# Mutating a minibinder against a 2Fe-2S ferredoxin

The target is a 2Fe-2S ferredoxin from Gammaproteobacteria.

Target sequence: MSKIIFLPNKNLIPKKKSFIMTIGKTILDIALKNNIHMQHACEKSCACSTCHCIIRKGYDALSEITEKEDDVLDKAYGVEYYSRLACQAKIINLNTDIEVEIPDVK

Starting binder sequence: PNPAFKALRKLMRAVMVLIEKSGGYLEAMPEKILKAMEETKEVLKEDELYDEEEDEEFFERLKKARTLDELDKAGEKIMKRLQRQ

Computed backbone of the complex, before any changes:
């Protein structure tokens, strides 16, 4: 079954963790439900980049990025072209696993 | 905001989605994307951010990219450089 995989992060996730994912939930929703520590200072309002994550696999299984989200990401440290805000990235299909990296920001 | 960096990220993302939808190997770069490459080059030049040596090489590599690894390696230098602007 398709899973969301949170890749290891030396500060937050010492070993990768995988969970069953549900269409309509955000990456942040799943992270918080499963006690994956992820910053979310703006409470899902798409006003800051503290929930910035990097999609290493399955980018197309997530909702389409909006201009508002892309504008916020433009100012994030360590942004990549496959970056998303975890609070805005909703799962829209279960056709592939999604691999998520939480960037190491101090 | 940096219009050139946003344009580059959009271009790279469009190519990434095409590669993913093609099962990890893109058979050919669509003409629409080739036009977007030229538009992105013009934004870089208008913002005075175009590096004649590095960025010409980037666009040549991008046109030849067929896999996600090739795409990521092609854009590594230009992405890092523009993010600092």
């Amino acid at each position: 079954m398709s899973k969301i995989i949170f890749l290891p992060n030396k500060n937050l996730i010492p070993k990768k963790k995988s969970f069953i994912m549900t269409i309509g939930k955000t990456i942040l929703d799943i992270a918080l439900k499963n006690n994956i520590h992820m910053q979310h200072a703006c409470e899902k309002s798409c006003a800051c980049s503290t929930c910035h994550c990097i999609i290493r696999k399955g980018y197309d299984a997530l909702s389409e990025i909006t201009e508002k989200e892309d504008d916020v990401l433009d100012k994030a440290y360590g942004v990549e072209y496959y970056s998303r805000l975890a609070c805005q990235a909703k799962i829209i299909n279960l056709n592939t696993d999604i691999e998520v990296e939480i960037p190491d920001v101090k | 905001p940096n219009p050139a960096f946003k344009a580059l990220r959009k271009l790279m993302r469009a190519v990434m989605v095409l590669i993913e939808k093609s099962g990890g190997y893109l058979e050919a770069m669509p003409e629409k994307i080739l036009k977007a490459m030229e538009e992105t080059k013009e934004v870089l030049k208008e913002d005075e951010l175009y590096d004649e040596e590095e960025d010409e090489e980037f666009f040549e590599r991008l046109k030849k990219a067929r896999t996600l690894d090739e795409l990521d390696k092609a854009g590594e230098k230009i992405m890092k450089r523009l993010q600092r602007q």

Everything said here about structures and binding outcomes comes from computational prediction rather than measurement.

## E76K

What happens when E76K reverses a charge in helix 4 of the starting binder?

The candidate ranks worse, and the starting design remains the running best. The binder's Glu76 has no lasting contact with the target, yet with lysine there the complex cannot be modelled reliably. The contacts do not explain why.

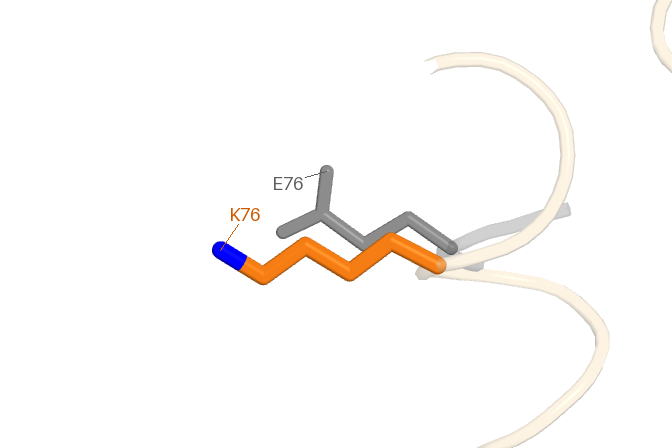
Close-up of E76K, with the old side chain in gray and the new one in orange; target residues, blue in the close-ups, are too distant to be drawn here. The close-ups each come from a single predicted structure, whose polar contacts are dashed; the text goes by what most predictions agree on, which may be fewer bonds.

## M16R

How does the binder fare when M16R replaces a helix 1 methionine with arginine?

The modelled interaction gets far stronger, making this the running best. Met16 lies against the target's Tyr59, Tyr81 and Tyr82. Arg16 keeps Tyr59 and Tyr82 and adds a hydrogen bond to the backbone of the target's Arg56. Its long stem and flat, charged tip plausibly suit this meeting of aromatic rings and polar groups.

Other contacts shift too. The binder's Leu8 now meets the target's Tyr81 while the binder's Leu71 lets go, and the binder's Asp72 no longer sits near the like charge of the target's Glu80. These changes may contribute to the gain.

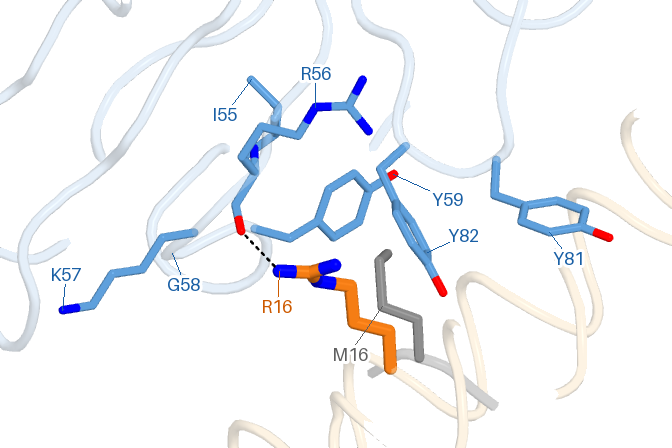
M16R among target residues including Arg56, Tyr59, Tyr81 and Tyr82.

## E20Q

With M16R carried forward, what does E20Q do by turning a helix 1 acid into an amide?

Its predicted effect is strongly negative, and it is dropped. Glu20 rests against the target's Tyr59 and Asp60 and hydrogen bonds to their backbone. With glutamine, the binder's placement becomes uncertain. The side chains are similar in length, which suggests that the carboxylate matters, perhaps as the better acceptor for backbone NH groups.

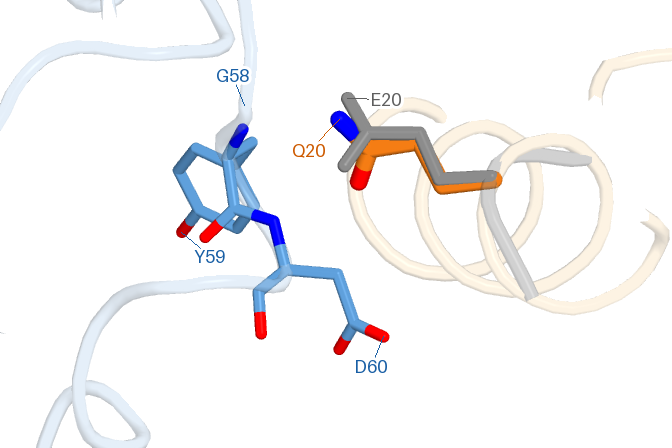
E20Q laid onto the earlier design's pose, beside the target's Gly58, Tyr59 and Asp60.

## K6T

What follows when K6T puts threonine near the start of helix 1?

This candidate ranks far worse, so lysine stays. Lys6 forms salt bridges with the target's Glu67 and Asp71 and lies along its Asp70 and Asp74. Threonine is short and uncharged, probably a poor match for this acidic patch, and no dependable binding arrangement emerges.

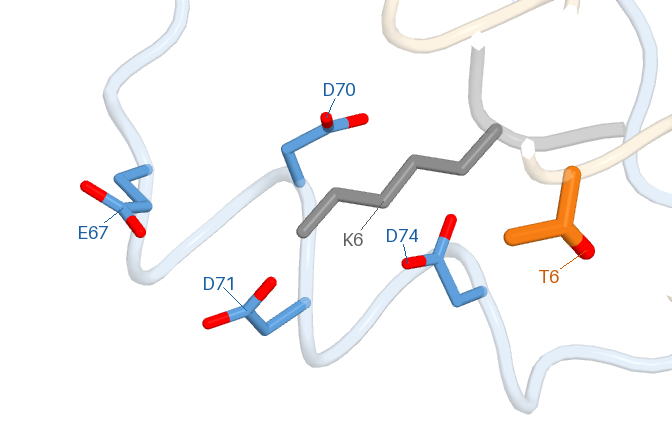
K6T with the target's Glu67, Asp70, Asp71 and Asp74.

## R16K

How does R16K, which exchanges one positive side chain for another in helix 1, compare with the running best?

The modelled interaction gets much weaker, and arginine is retained. Lys16 still touches the target's Tyr59 and Tyr82 but lacks the hydrogen bond to its Arg56 backbone. Positive charge alone appears insufficient. Arginine's broad guanidinium group may fit among these rings and polar groups better than lysine's small amine.

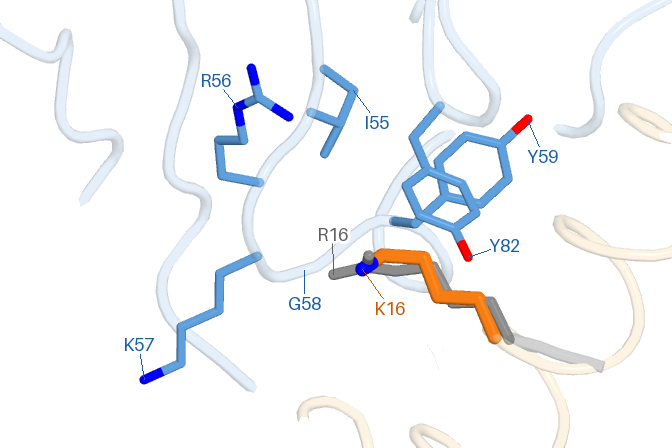
R16K among target residues including Arg56, Tyr59 and Tyr82.

## K6A

What is the effect of K6A, which trims the helix 1 lysine to a methyl group?

The predicted effect is large and negative, leaving the running best unchanged. Ala6 only grazes the target's Asp74, and the salt bridges to its Glu67 and Asp71 are gone. Alanine suits helices well, so the loss more likely reflects missing charge and reach than a disturbed helix.

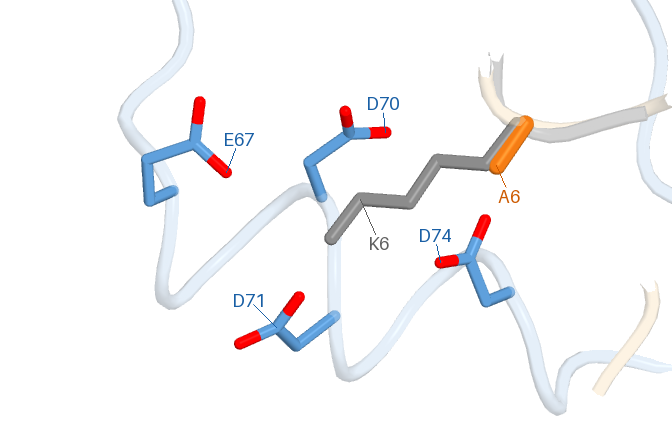
K6A beside the target's Glu67, Asp70, Asp71 and Asp74.

## M79V

Where does the binder rank when M79V places valine in helix 4?

It ranks far worse, and the mutation is discarded. Met79 stretches across the target's Glu80 and Tyr81, whereas the new valine reaches only Tyr81. Both are hydrophobic, but this target loop seems to need methionine's length and flexibility. Valine's branching near the backbone may also suit the helix less well.

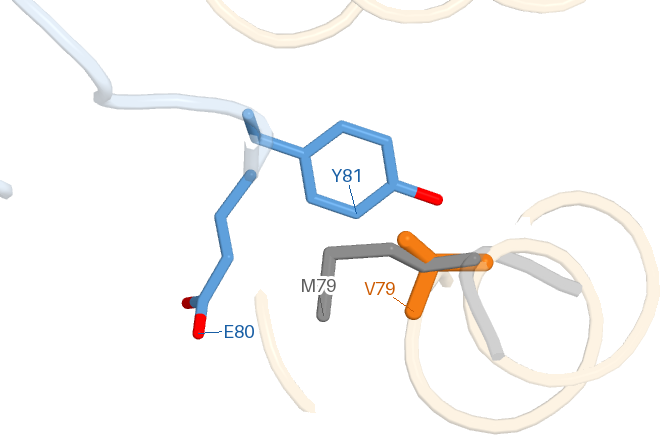
M79V with the target's Glu80 and Tyr81.

## E20D

What comes of E20D, which keeps the helix 1 acid but shortens it by one carbon?

A much weaker modelled interaction results, so glutamate stays. Asp20 loses the hydrogen bonds to the backbone of the target's Tyr59 and Asp60, and its negative charge sits close to that of Asp60. The binder's Val17 also parts from Tyr59, and its Lys21 loses a salt bridge to Asp60. The shorter acid probably incurs repulsion without reaching the backbone.

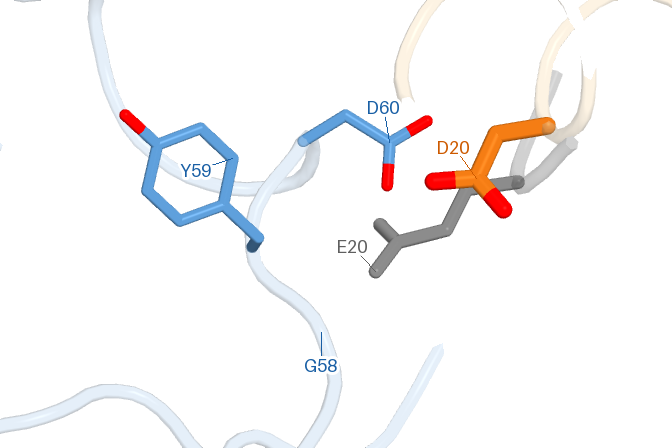
E20D beside the target's Gly58, Tyr59 and Asp60.

## M12L

How does M12L, a swap between hydrophobic residues in helix 1, turn out?

The candidate ranks far worse and is set aside. Leu12 touches the target's Tyr81 just as Met12 does, but its neighbors rearrange. The binder's Arg13 and Arg16 gain contact with Tyr81 while Leu8 loses it, and the binder's Lys6 and Arg9 no longer rest on the target's Asp74 and Val79, respectively. Leucine's branched shape may change how the helix seats around the ring.

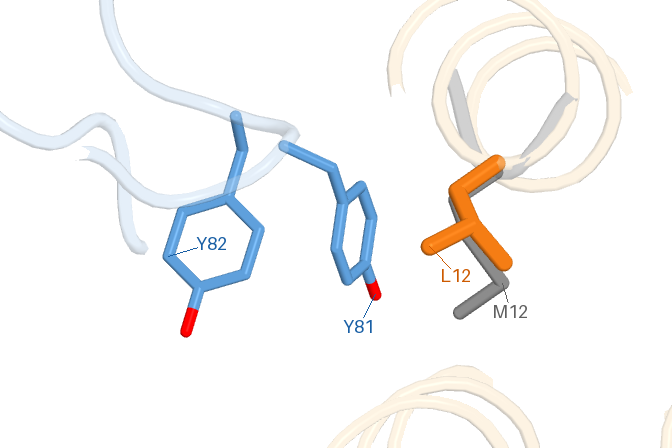
M12L with the target's Tyr81 and Tyr82.

## E57R

What does E57R do by reversing a charge in the binder's helix 3?

The predicted effect is positive, and E57R joins M16R in the running best. Neither Glu57 nor Arg57 makes persistent contact with the target, so the contacts offer no explanation. A more positive binder might be drawn to the acidic site from a distance, but E76K shifts the charge the same way and ranks worse, so net charge cannot be the whole story.

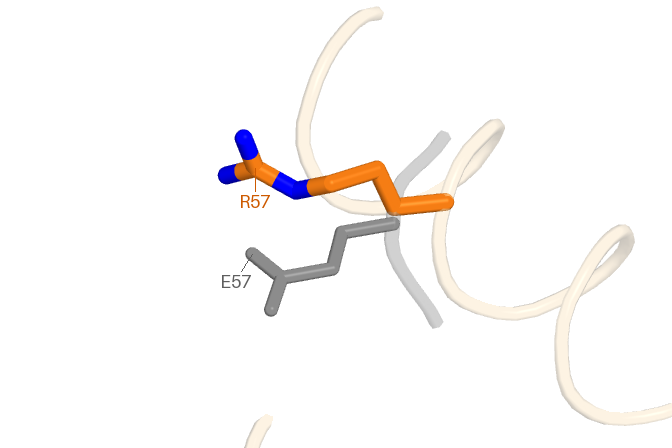
E57R, with no target residue near enough to be drawn.

## R16M

With E57R in place, what happens when R16M restores the original helix 1 methionine?

The modelled interaction becomes far weaker, so Arg16 stays. Met16 touches the target's Tyr59, Tyr81 and Tyr82, but the binder's Phe5 and Leu8 both lose Tyr81. New hydrogen bonds from the binder's Arg9 and Arg13 to the target backbone apparently do not compensate.

In the running best, Arg16 now lies on Tyr59 and Tyr82 without its earlier hydrogen bond to the target's Arg56. Its advantage may therefore owe more to its fit against the tyrosines, and to how it positions helix 1, than to that bond.

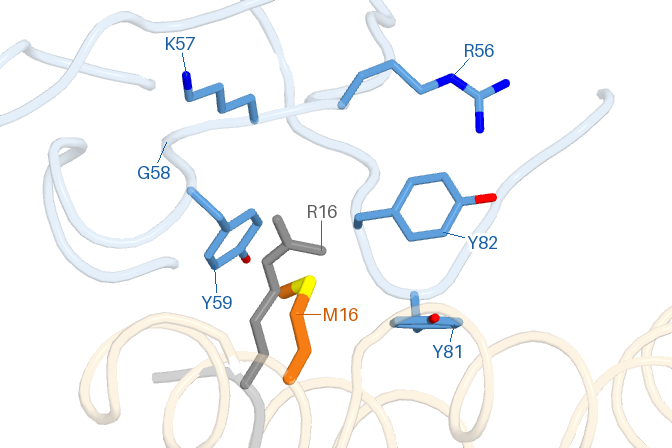
R16M among target residues including Arg56, Tyr59, Tyr81 and Tyr82.

## L8V

How does the design respond to L8V, a smaller hydrophobic side chain in helix 1?

It ranks much worse, and leucine is kept. Leu8 leans on the target's Tyr81, while Val8 has no regular partner on the target. The binder's Phe5 also loses Tyr81, although its Arg13 and Arg16 gain contact with that residue. Valine is probably too short to cover this side of the ring.

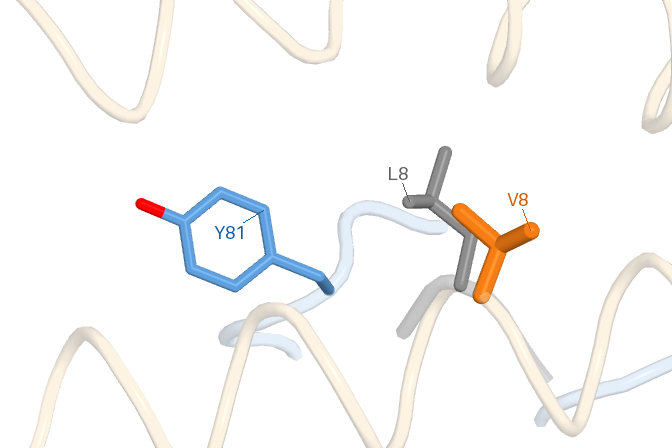
L8V with the target's Tyr81.

## K6N

What results when K6N puts a neutral amide in place of the helix 1 lysine?

The predicted effect is strongly negative, and the running best stands. Whereas Lys6 pairs with the target's Glu67 and Asp71, the asparagine variant cannot be placed with confidence. Being able to form hydrogen bonds seems not to replace a long, charged side chain.

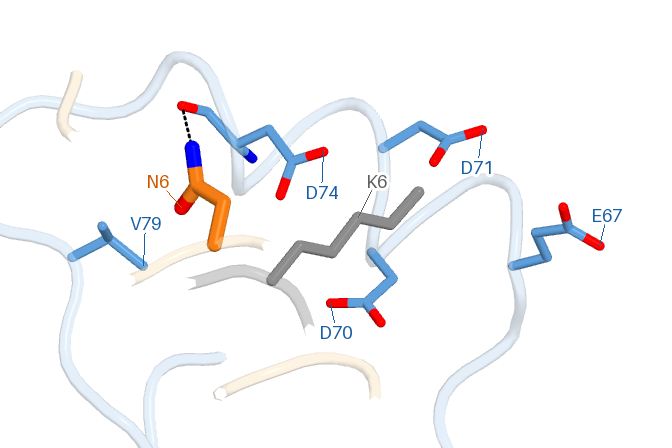
K6N with the target's Glu67, Asp70, Asp71, Asp74 and Val79.

## Q85R

What is the outcome of Q85R, which puts arginine at the binder's C-terminus?

The candidate ranks about the same, and the mutation is not carried forward. Neither Gln85 nor Arg85 engages the target consistently from this loop. Extra positive charge evidently does not help everywhere.

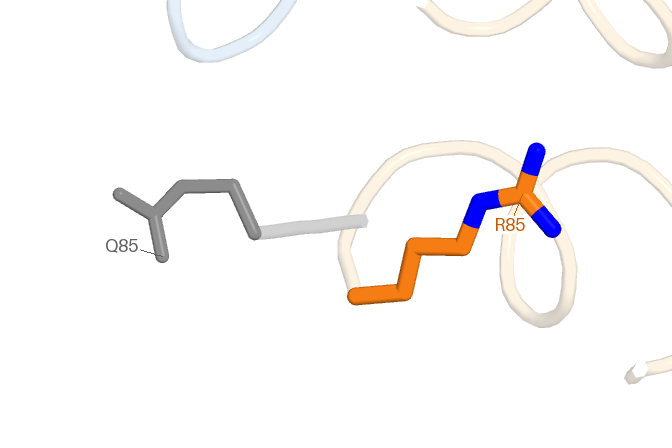
Q85R with the old binder laid onto the new pose, and no target residue close enough to be drawn.

## K6S

Where does K6S leave the binder, with a small hydroxyl side chain in helix 1?

It ranks far worse, and lysine is kept. With serine, the prediction settles on no reliable position for the binder. Like threonine and asparagine, it probably lacks the charge and reach to replace the salt bridges from Lys6 to the target's Glu67 and Asp71.

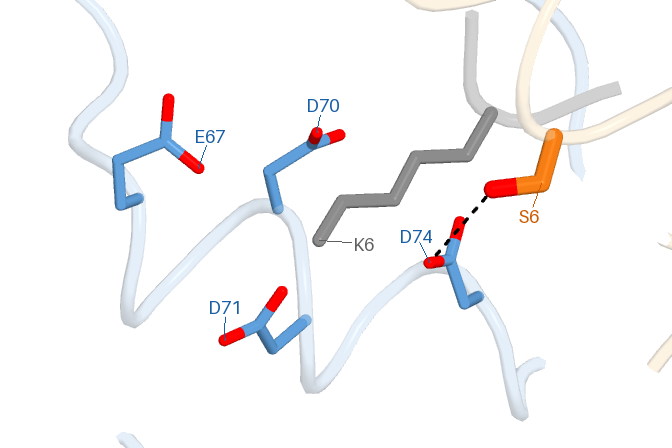
K6S beside the target's Glu67, Asp70, Asp71 and Asp74.

## E20R

How does E20R fare, replacing the helix 1 acid with a long, positive side chain?

The modelled interaction gets far weaker, so Glu20 remains. Arg20 gives up the hydrogen bonds to the backbone of the target's Tyr59 and Asp60 and merely brushes its Asp60, Leu62, Glu64 and Ile92. The binder's Arg16 gains a salt bridge to Asp60, but its Asn2 loses a hydrogen bond to the target's Asp74, and the binder's Lys6 loses the salt bridge to the target's Glu67. Together with E20Q and E20D, this suggests that the position needs both glutamate's charge and its length.

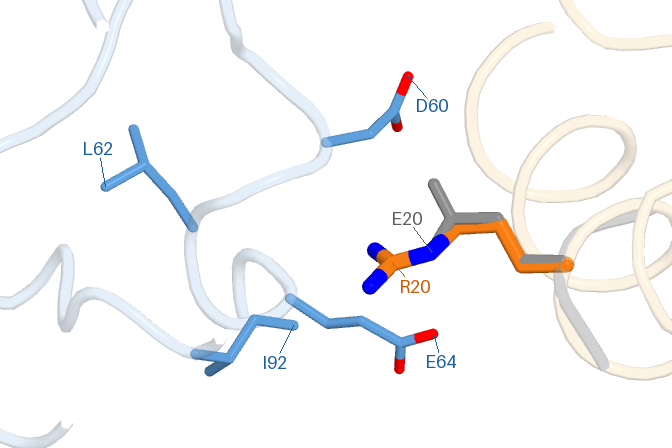
E20R with the old binder laid onto the new pose, beside the target's Asp60, Leu62, Glu64 and Ile92.

## K6L

What happens when K6L trades the helix 1 lysine for a hydrophobic leucine?

The predicted effect is strongly negative, and the mutation is dropped. The modelled complex becomes uncertain. Leucine offers hydrocarbon bulk like lysine's stem but cannot form salt bridges with the target's Glu67 and Asp71. Every replacement tried here is uncharged and ranks far worse, which points to the positive charge as the likely requirement.

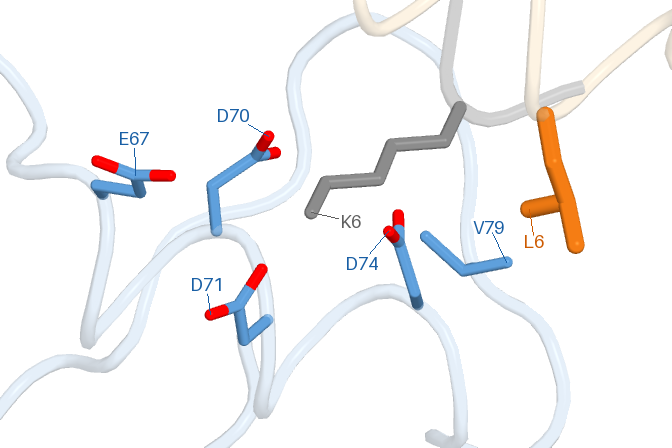
K6L with the target's Glu67, Asp70, Asp71, Asp74 and Val79.

## The design with M16R and E57R

The overall best design carries M16R and E57R. It ranks far better than the starting binder, and its interface is predicted with confidence.

Final binder sequence: PNPAFKALRKLMRAVRVLIEKSGGYLEAMPEKILKAMEETKEVLKEDELYDEEEDERFFERLKKARTLDELDKAGEKIMKRLQRQ

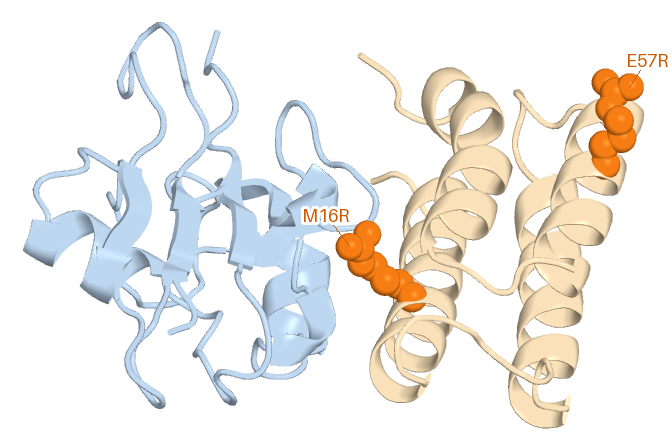
The whole final complex, with the target in pale blue, the binder in pale orange and the side chains changed by M16R and E57R as orange spheres.

What does this target want from a binder?

The predictions favor a helix 1 that presents long, positive side chains to the target's acidic patch. The binder's Lys6, Arg9, Lys10 and Arg13 form salt bridges across the target's Glu67, Asp70, Asp71 and Asp74. Of these, only position 6 is varied, and uncharged residues are disfavored there, whether small, polar or hydrophobic.

Around the target's Tyr81, the predictions favor hydrophobic side chains with enough reach: the binder's Phe5, Leu8 and Met12, together with Met79 from helix 4. They disfavor valine at 8 or 79 and leucine at 12.

Against the target's Tyr59 and Tyr82, they favor arginine at binder position 16 over methionine or lysine. At position 20 they favor glutamate, which reaches the backbone of the target's Tyr59 and Asp60, and argue against shortening it, neutralizing it or reversing its charge. Away from the interface, they favor the binder's Arg57 for reasons the contacts leave open, but give no general support to adding positive charge.